Side-chain swaps in a nanobody modelled against a DUF1659 domain-containing protein

Target, a DUF1659 domain-containing protein from Eubacteriales (possibly one domain of it): MVLESREFPSALQLVYDMGTDGDGKKITRRRSYSNVKPDAVDQDLYDVAITLIGLQTNVANQILVNEKTELVNV

Starting binder, a nanobody (VHH) of 120 residues: QVQLQESGGGLVQAGGSLRLSCAASGSTSGIQVMGWYRQAPGKEREFVAGIYSDDDTNYADSVKGRFTISRDNDTVYLQMNSLKPEDTAVYYCAAVVLYFTGSPPFALYWGQGTQVTVSS

This is the structural model for those sequences.
Amino acid sequence: MVLESREFPSALQLVYDMGTDGDGKKITRRRSYSNVKPDAVDQDLYDVAITLIGLQTNVANQILVNEKTELVNV
Amino acid sequence: QVQLQESGGGLVQAGGSLRLSCAASGSTSGIQVMGWYRQAPGKEREFVAGIYSDDDTNYADSVKGRFTISRDNDTVYLQMNSLKPEDTAVYYCAAVVLYFTGSPPFALYWGQGTQVTVSS
Repeated sequence: MVLESREFPSALQLVYDMGTDGDGKKITRRRSYSNVKPDAVDQDLYDVAITLIGLQTNVANQILVNEKTELVNV
Repeated sequence: QVQLQESGGGLVQAGGSLRLSCAASGSTSGIQVMGWYRQAPGKEREFVAGIYSDDDTNYADSVKGRFTISRDNDTVYLQMNSLKPEDTAVYYCAAVVLYFTGSPPFALYWGQGTQVTVSS
């Protein structure tokens, strides 16, 4: 049996700070951009993120890349 | 490629209204966000309003309650009410297409701009 790793498309996620609610709790908004190819380079994803952030006025707290890998016995 | 064509600018009295349109054509299926930006003489271009592919919207504080962004297919509108002289600027439509690979890993398209002049 041979264990195989199968990479799924990644997602770029931007977590925006939306201020606080009436109780002082932090409000965040997450925007997710799917279908990031597995061969995408981190610098390119960061450049996309910075461009998207700069095209609006909310402040981003985090730039995240969600990666998913399936492990399969073949 | 994406082409953006703005229309609807003009001269209007303070307190008046204008409706801007931005028609996108070409390879529009990859557009993730469209928006309006403006640039007054001697100032940097600033964000006005944006609309995402899921129809969520975002506004600059200076226009909240007066401007409304909306979308019908590949055409985005900006309804501008209660216009003030400080709203005078060239208004640009923009669209972002994301590729996540290549150089650059995105395409940012701008229209040619439409002049909005608000007289007191």

The site on the target comprised helix residues D44, L45, D47, V48, T51, L52 and L55, strand residues L12, R29, R31 and Y33, and loop residues S34 to K37, D39, A40 and Q56 to N58. Numbering ran sequentially along each chain and followed no antibody scheme.

All structures and effects on binding were computed predictions, and none was measured. Each variant was compared with the parent sequence, meaning the best design up to that point. The first parent was the starting nanobody, which could not be placed on the target with confidence. Swaps always refer to binder residues.

1. F100L, in CDR3, was predicted to diminish binding. The swap replaced an aromatic ring with a smaller aliphatic side chain while keeping the position hydrophobic. Neither version had a reliable placement on the target, so the loss could not be traced to a contact.

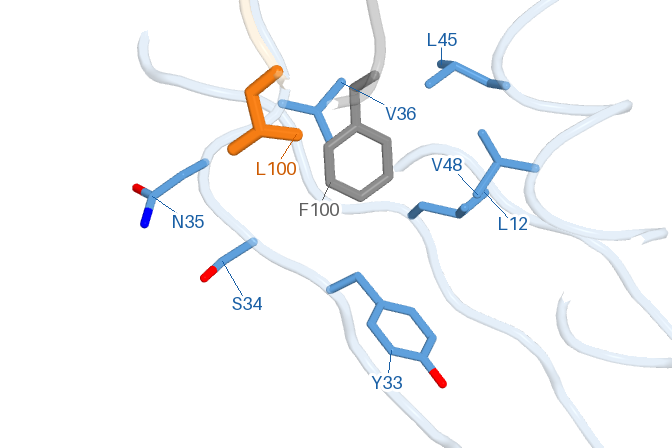
Close-up of F100L near target L12, Y33, V36, L45 and V48, with the old side chain in gray, the new one in orange and target residues in blue. These views use one predicted model apiece and draw its polar contacts as dashes; the text goes by what most predictions agree on, which may be fewer bonds.

2. F100R also gave a poorer predicted binder. Arginine brought a flexible, positively charged side chain to the same position, and the binding mode remained uncertain. Taken with the leucine result, this hinted that an aromatic ring was useful here.

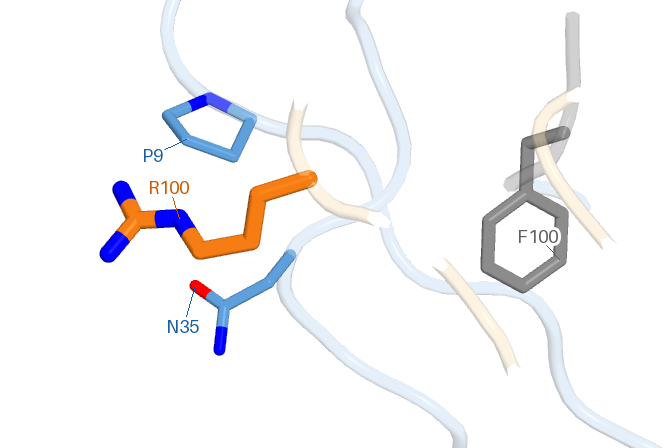
F100R with target P9 and N35, the old binder laid onto the new pose.

3. D56E+L108W was computed to be unfavorable. It lengthened an acidic side chain in CDR2 and put a bulky indole in place of a CDR3 leucine. No dependable complex emerged, and the effects of the two swaps could not be separated.

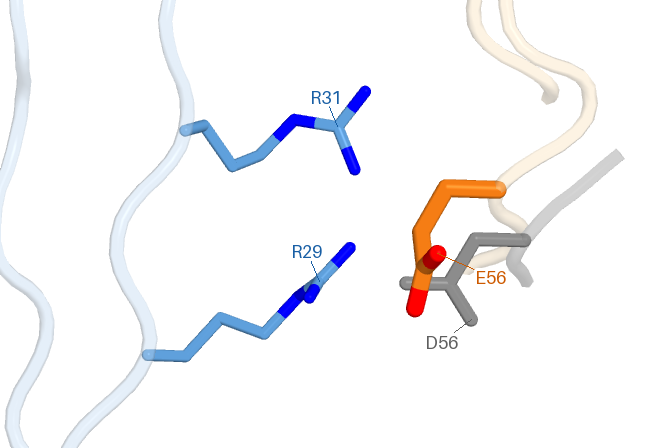
Close-up of D56E with target R29 and R31.

4. D56R, which reversed the charge at that CDR2 position, was predicted to be harmful. A positive side chain might be repelled by the target's R29 and R31, but with the nanobody's placement unresolved this was only conjecture.

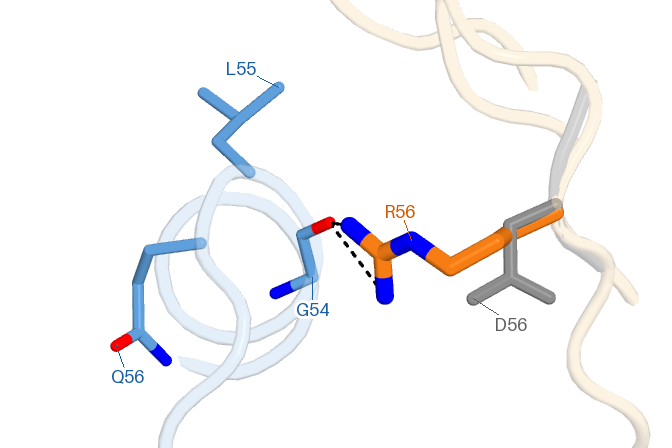
D56R with target G54, L55 and Q56, the old binder laid onto the new pose.

5. P105K, in CDR3, was predicted to be tolerated, performing about as well as the parent sequence. Trading a rigid proline for a flexible, charged lysine left the complex ill defined, so the tie said little about what this position preferred. The swap was not kept.

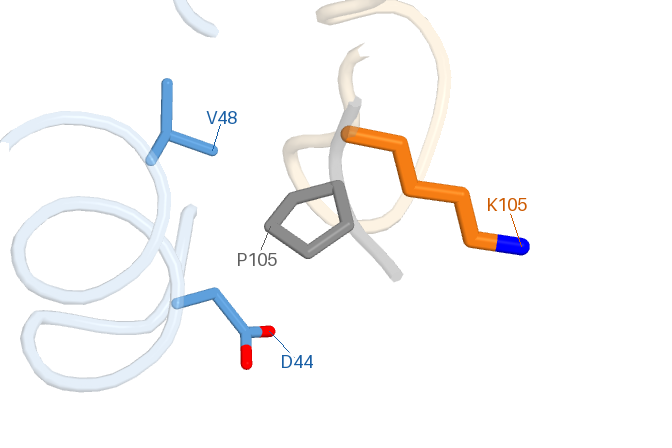
Close-up of P105K with target D44 and V48.

6. With L108H, the nanobody was a poorer predicted binder. Histidine made this CDR3 position more polar, which could have cost hydrophobic contact, although no trustworthy pose was available to show it.

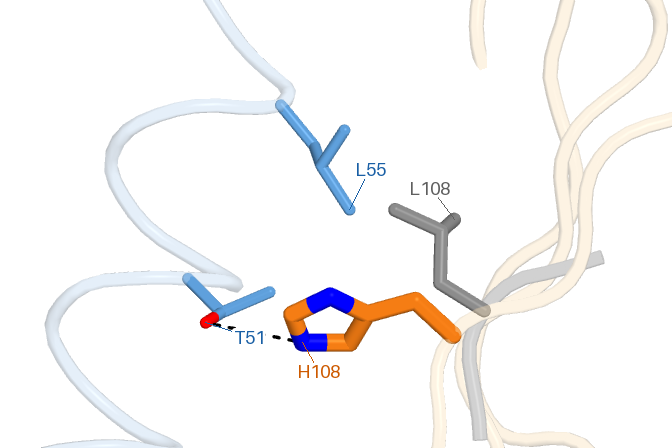
Close-up of L108H with target T51 and L55.

7. F106R was predicted to be damaging. Another CDR3 aromatic ring gave way to a positive charge, and again neither parent nor variant was docked with confidence. Contacts therefore offered no explanation.

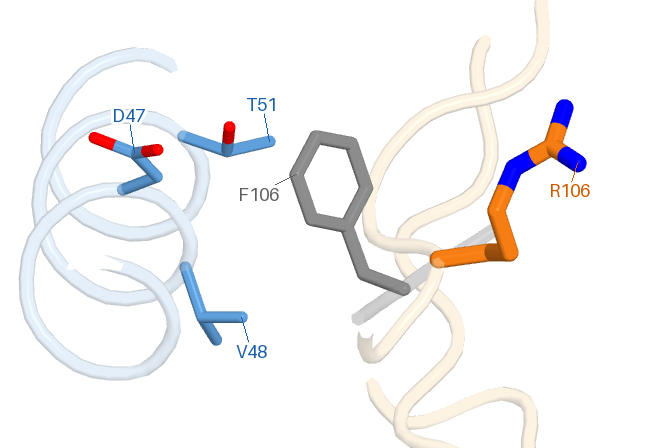
Close-up of F106R with target D47, V48 and T51.

8. D54Y+D56L was predicted to diminish binding. The pair replaced two CDR2 aspartates with larger, uncharged side chains, and the pose stayed undetermined. The result was compatible with a role for negative charge in this loop, without showing which swap mattered. The starting nanobody remained the parent sequence.

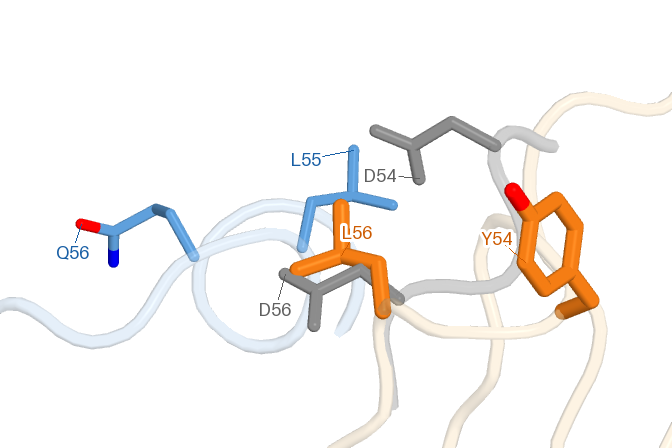
D54Y+D56L with target L55 and Q56, the old binder laid onto the new pose.

9. V33Y, in CDR1, was predicted to boost binding. The complex now had a confident pose, in which the new tyrosine formed a hydrogen bond to the backbone of target L55. Tyrosine reaches much farther than valine and ends in a hydroxyl group, and it probably helped to anchor the nanobody against the target's helix. This variant became the parent sequence.

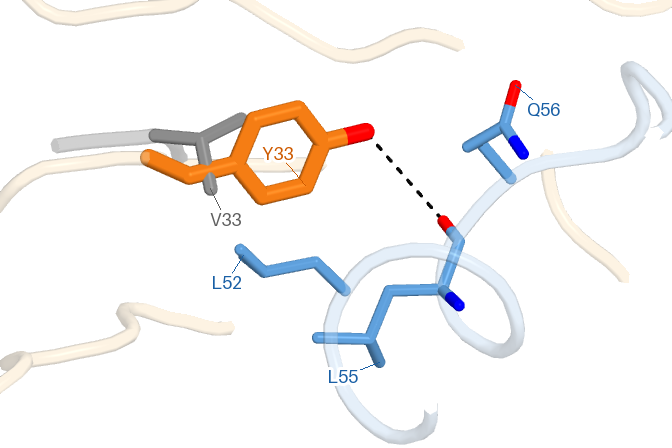
Close-up of V33Y with target L52, L55 and Q56.

10. D54Q+V96Y was computed to be strongly unfavorable. In the parent, binder D54 in CDR2 formed a salt bridge with target R31, while binder V96 in CDR3 only grazed target L52 and L55. The variant lost its defined binding mode. Glutamine could not preserve the charge pairing, and tyrosine may have been too large for the space beside the helix; either or both could have been responsible.

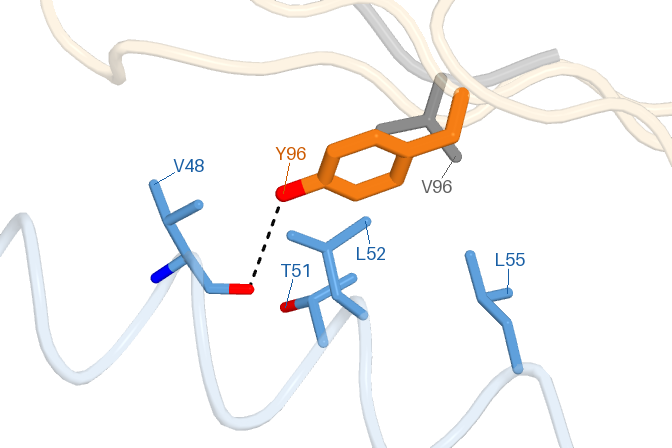
Close-up of V96Y with target V48, T51, L52 and L55.

11. F100Y yielded a poorer predicted binder. Binder F100 had rested against a largely hydrophobic patch formed by target L12, Y33, V36, L45 and V48, whereas the tyrosine lay only against target N35. Binder N58 also lost its hydrogen bond to target Q56. The added hydroxyl was probably hard to bury in this patch, suggesting that an aromatic ring alone was not sufficient.

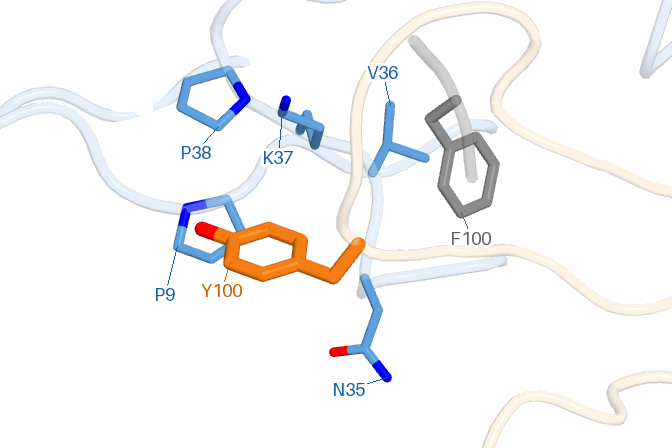
F100Y with target P9, N35, V36, K37 and P38, the old binder laid onto the new pose.

12. N58G+L98Y was predicted to be severely damaging. In the parent, binder N58 in CDR2 was hydrogen-bonded to target Q56 and N58, and binder L98 in CDR3 nestled against target Y33, V48 and L52. After the swaps, the nanobody could no longer be positioned reliably. Glycine removed the hydrogen-bonding side chain, and tyrosine may have crowded the hydrophobic contact, but neither swap was tested alone.

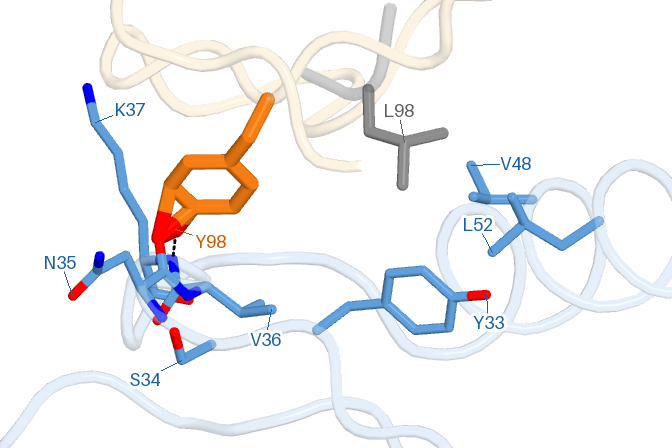
Close-up of L98Y with target Y33, V48, L52 and the S34 to K37 loop.

13. D56E+F100W was predicted to be advantageous. Binder E56 kept the aspartate's salt bridges to target R29 and R31 and also lay along R29. Binder W100 covered the same hydrophobic patch as phenylalanine, extended to target N35 and formed a hydrogen bond to the backbone of target S34. Elsewhere, binder Y33 gained packing against target L55, and binder D54 gained a salt bridge to target R29.

The longer acid plausibly reached the arginines more easily, while the indole offered a broad apolar face together with a hydrogen-bond donor. Neither swap could be credited alone, and D56E had also been part of the unfavorable variant 3, with a different partner and parent. Both were carried forward.

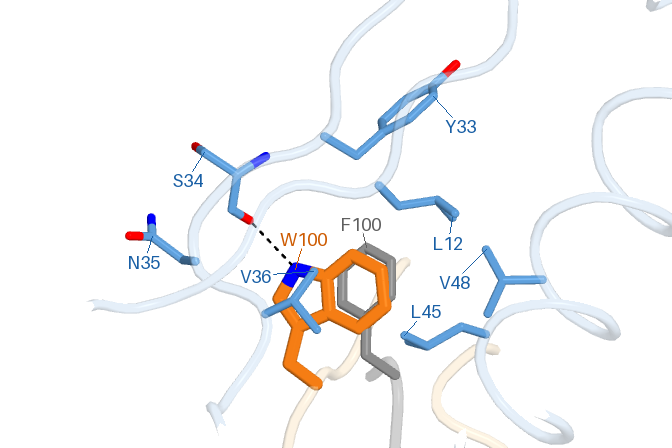
Close-up of F100W with target L12, Y33, S34, N35, V36, L45 and V48.

14. Y52E, in CDR2, produced a better predicted binder. The tyrosine had simply leaned on target R31. Glutamate kept that contact and added a salt bridge to R31, along with packing and a hydrogen bond to target Y33. An acid probably suited this spot because it could pair with both the arginine's charge and the target tyrosine's hydroxyl.

The rest of the interface shifted as well. Binder L98, W100 and T101 gained contact with target V48, K37 and D39, respectively. The salt bridge from binder D54 to target R29 was lost, as were the contact of binder V96 with target L52 and the hydrogen bond from binder W100 to target S34. Y52E joined the parent sequence.

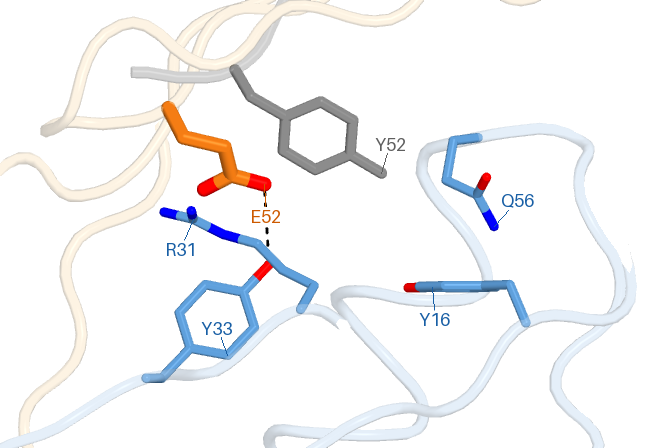
Close-up of Y52E with target Y16, R31, Y33 and Q56.

15. Y33Q was predicted to diminish binding sharply. Binder Y33 had been packed against target L55, and with glutamine the pose became uncertain, as it had been with the original valine. Since glutamine can also form hydrogen bonds, the result suggested that the ring's reach and packing surface mattered at this CDR1 position.

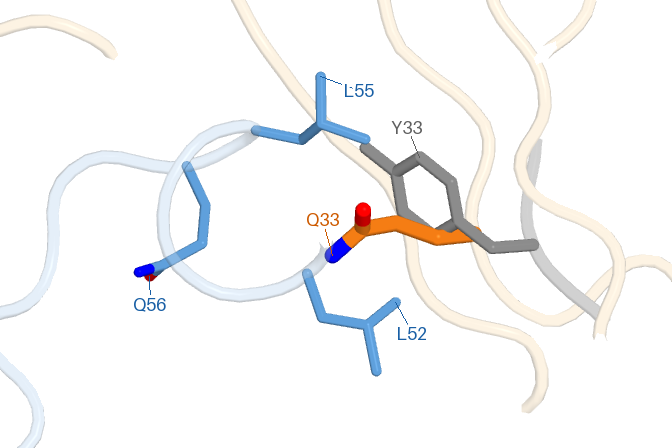
Close-up of Y33Q with target L52, L55 and Q56.

16. S53V, in CDR2, was predicted to be harmless but brought no clear gain. The serine had only brushed target R31, and the valine made no consistent contact with the target, as would be expected at the rim of the interface. The parent sequence was retained.

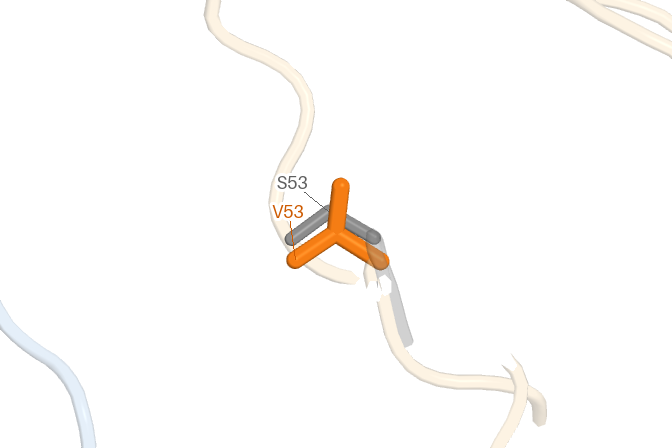
Close-up of S53V, with no target residue near enough to be drawn.

17. L98I+Y99L, in CDR3, was computed to be favorable. Binder I98 sat against target Y33 and V48 just as leucine had, and binder L99, like the tyrosine before it, made only marginal contact with target K37. The new contact lay elsewhere, between binder F106 and target D47. The swaps may have subtly reshaped the loop, but their own contacts did not explain the gain or reveal which one caused it. Both were kept.

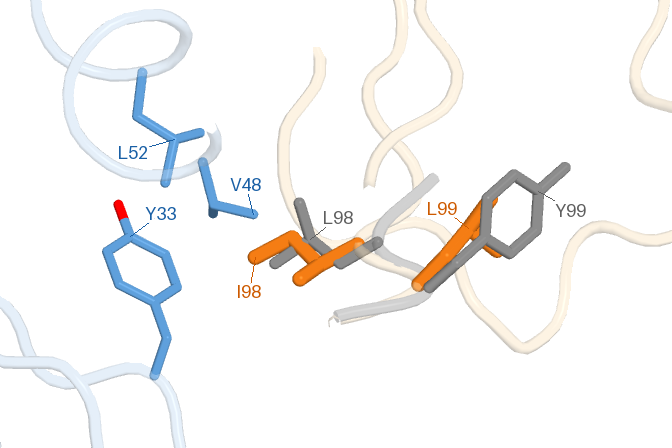
Close-up of L98I+Y99L with target Y33, V48 and L52.

Variant 17 was the best design overall. It carried V33Y+Y52E+D56E+L98I+Y99L+F100W, had a confidently modelled interface and was a far better predicted binder than the starting nanobody.

Final binder: QVQLQESGGGLVQAGGSLRLSCAASGSTSGIQYMGWYRQAPGKEREFVAGIESDDETNYADSVKGRFTISRDNDTVYLQMNSLKPEDTAVYYCAAVVILWTGSPPFALYWGQGTQVTVSS

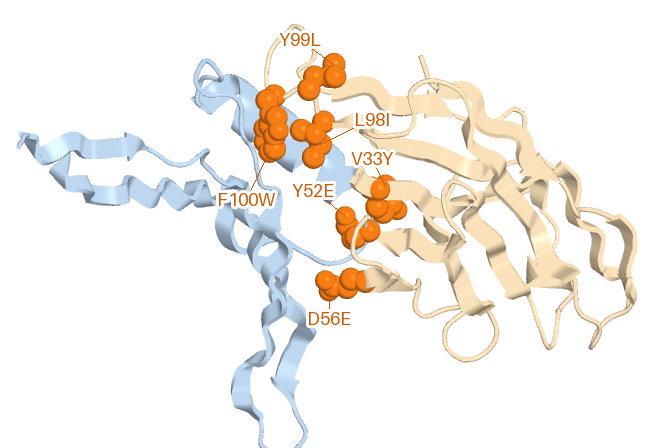
The whole final complex, with the target in pale blue, the binder in pale orange and side chains that differ from the start as orange spheres.

Taken together, the predictions favored a binder that met the target's hydrophobic surface with well-fitted apolar side chains. Binder W100 covered target L12, Y33, V36, L45 and V48, reached K37 and, in the final model, formed a hydrogen bond to the backbone of target N35. Binder I98 lay against target Y33 and V48, and binder T101 against target D39 and A40. Binder P105, F106 and L108 lined the target helix from D44 to L55. Binder Y33 and framework Y37 each combined packing on target L55 with a hydrogen bond to its backbone, and framework F47 rested on target Q56 and T57, although the framework positions were never varied.

Opposite target R29 and R31, the predictions favored acidic side chains, supplied by binder E52, D54 and E56, with binder N58 hydrogen-bonding to target Q56 and N58. Binder positions 53 and 99 contributed little direct contact.

The predictions argued against valine or glutamine at binder position 33 and against leucine, arginine or tyrosine at 100. They also disfavored arginine at 56 or 106 and histidine at 108, though only in a parent with no settled pose. Removing the acid at 54, losing the asparagine at 58 and placing tyrosine at 96 or 98 were suspect on the evidence of paired swaps alone. The preferred arrangement was a tyrosine at 33, an acidic CDR2 and a hydrophobic CDR3 with a large, mostly apolar aromatic residue at 100.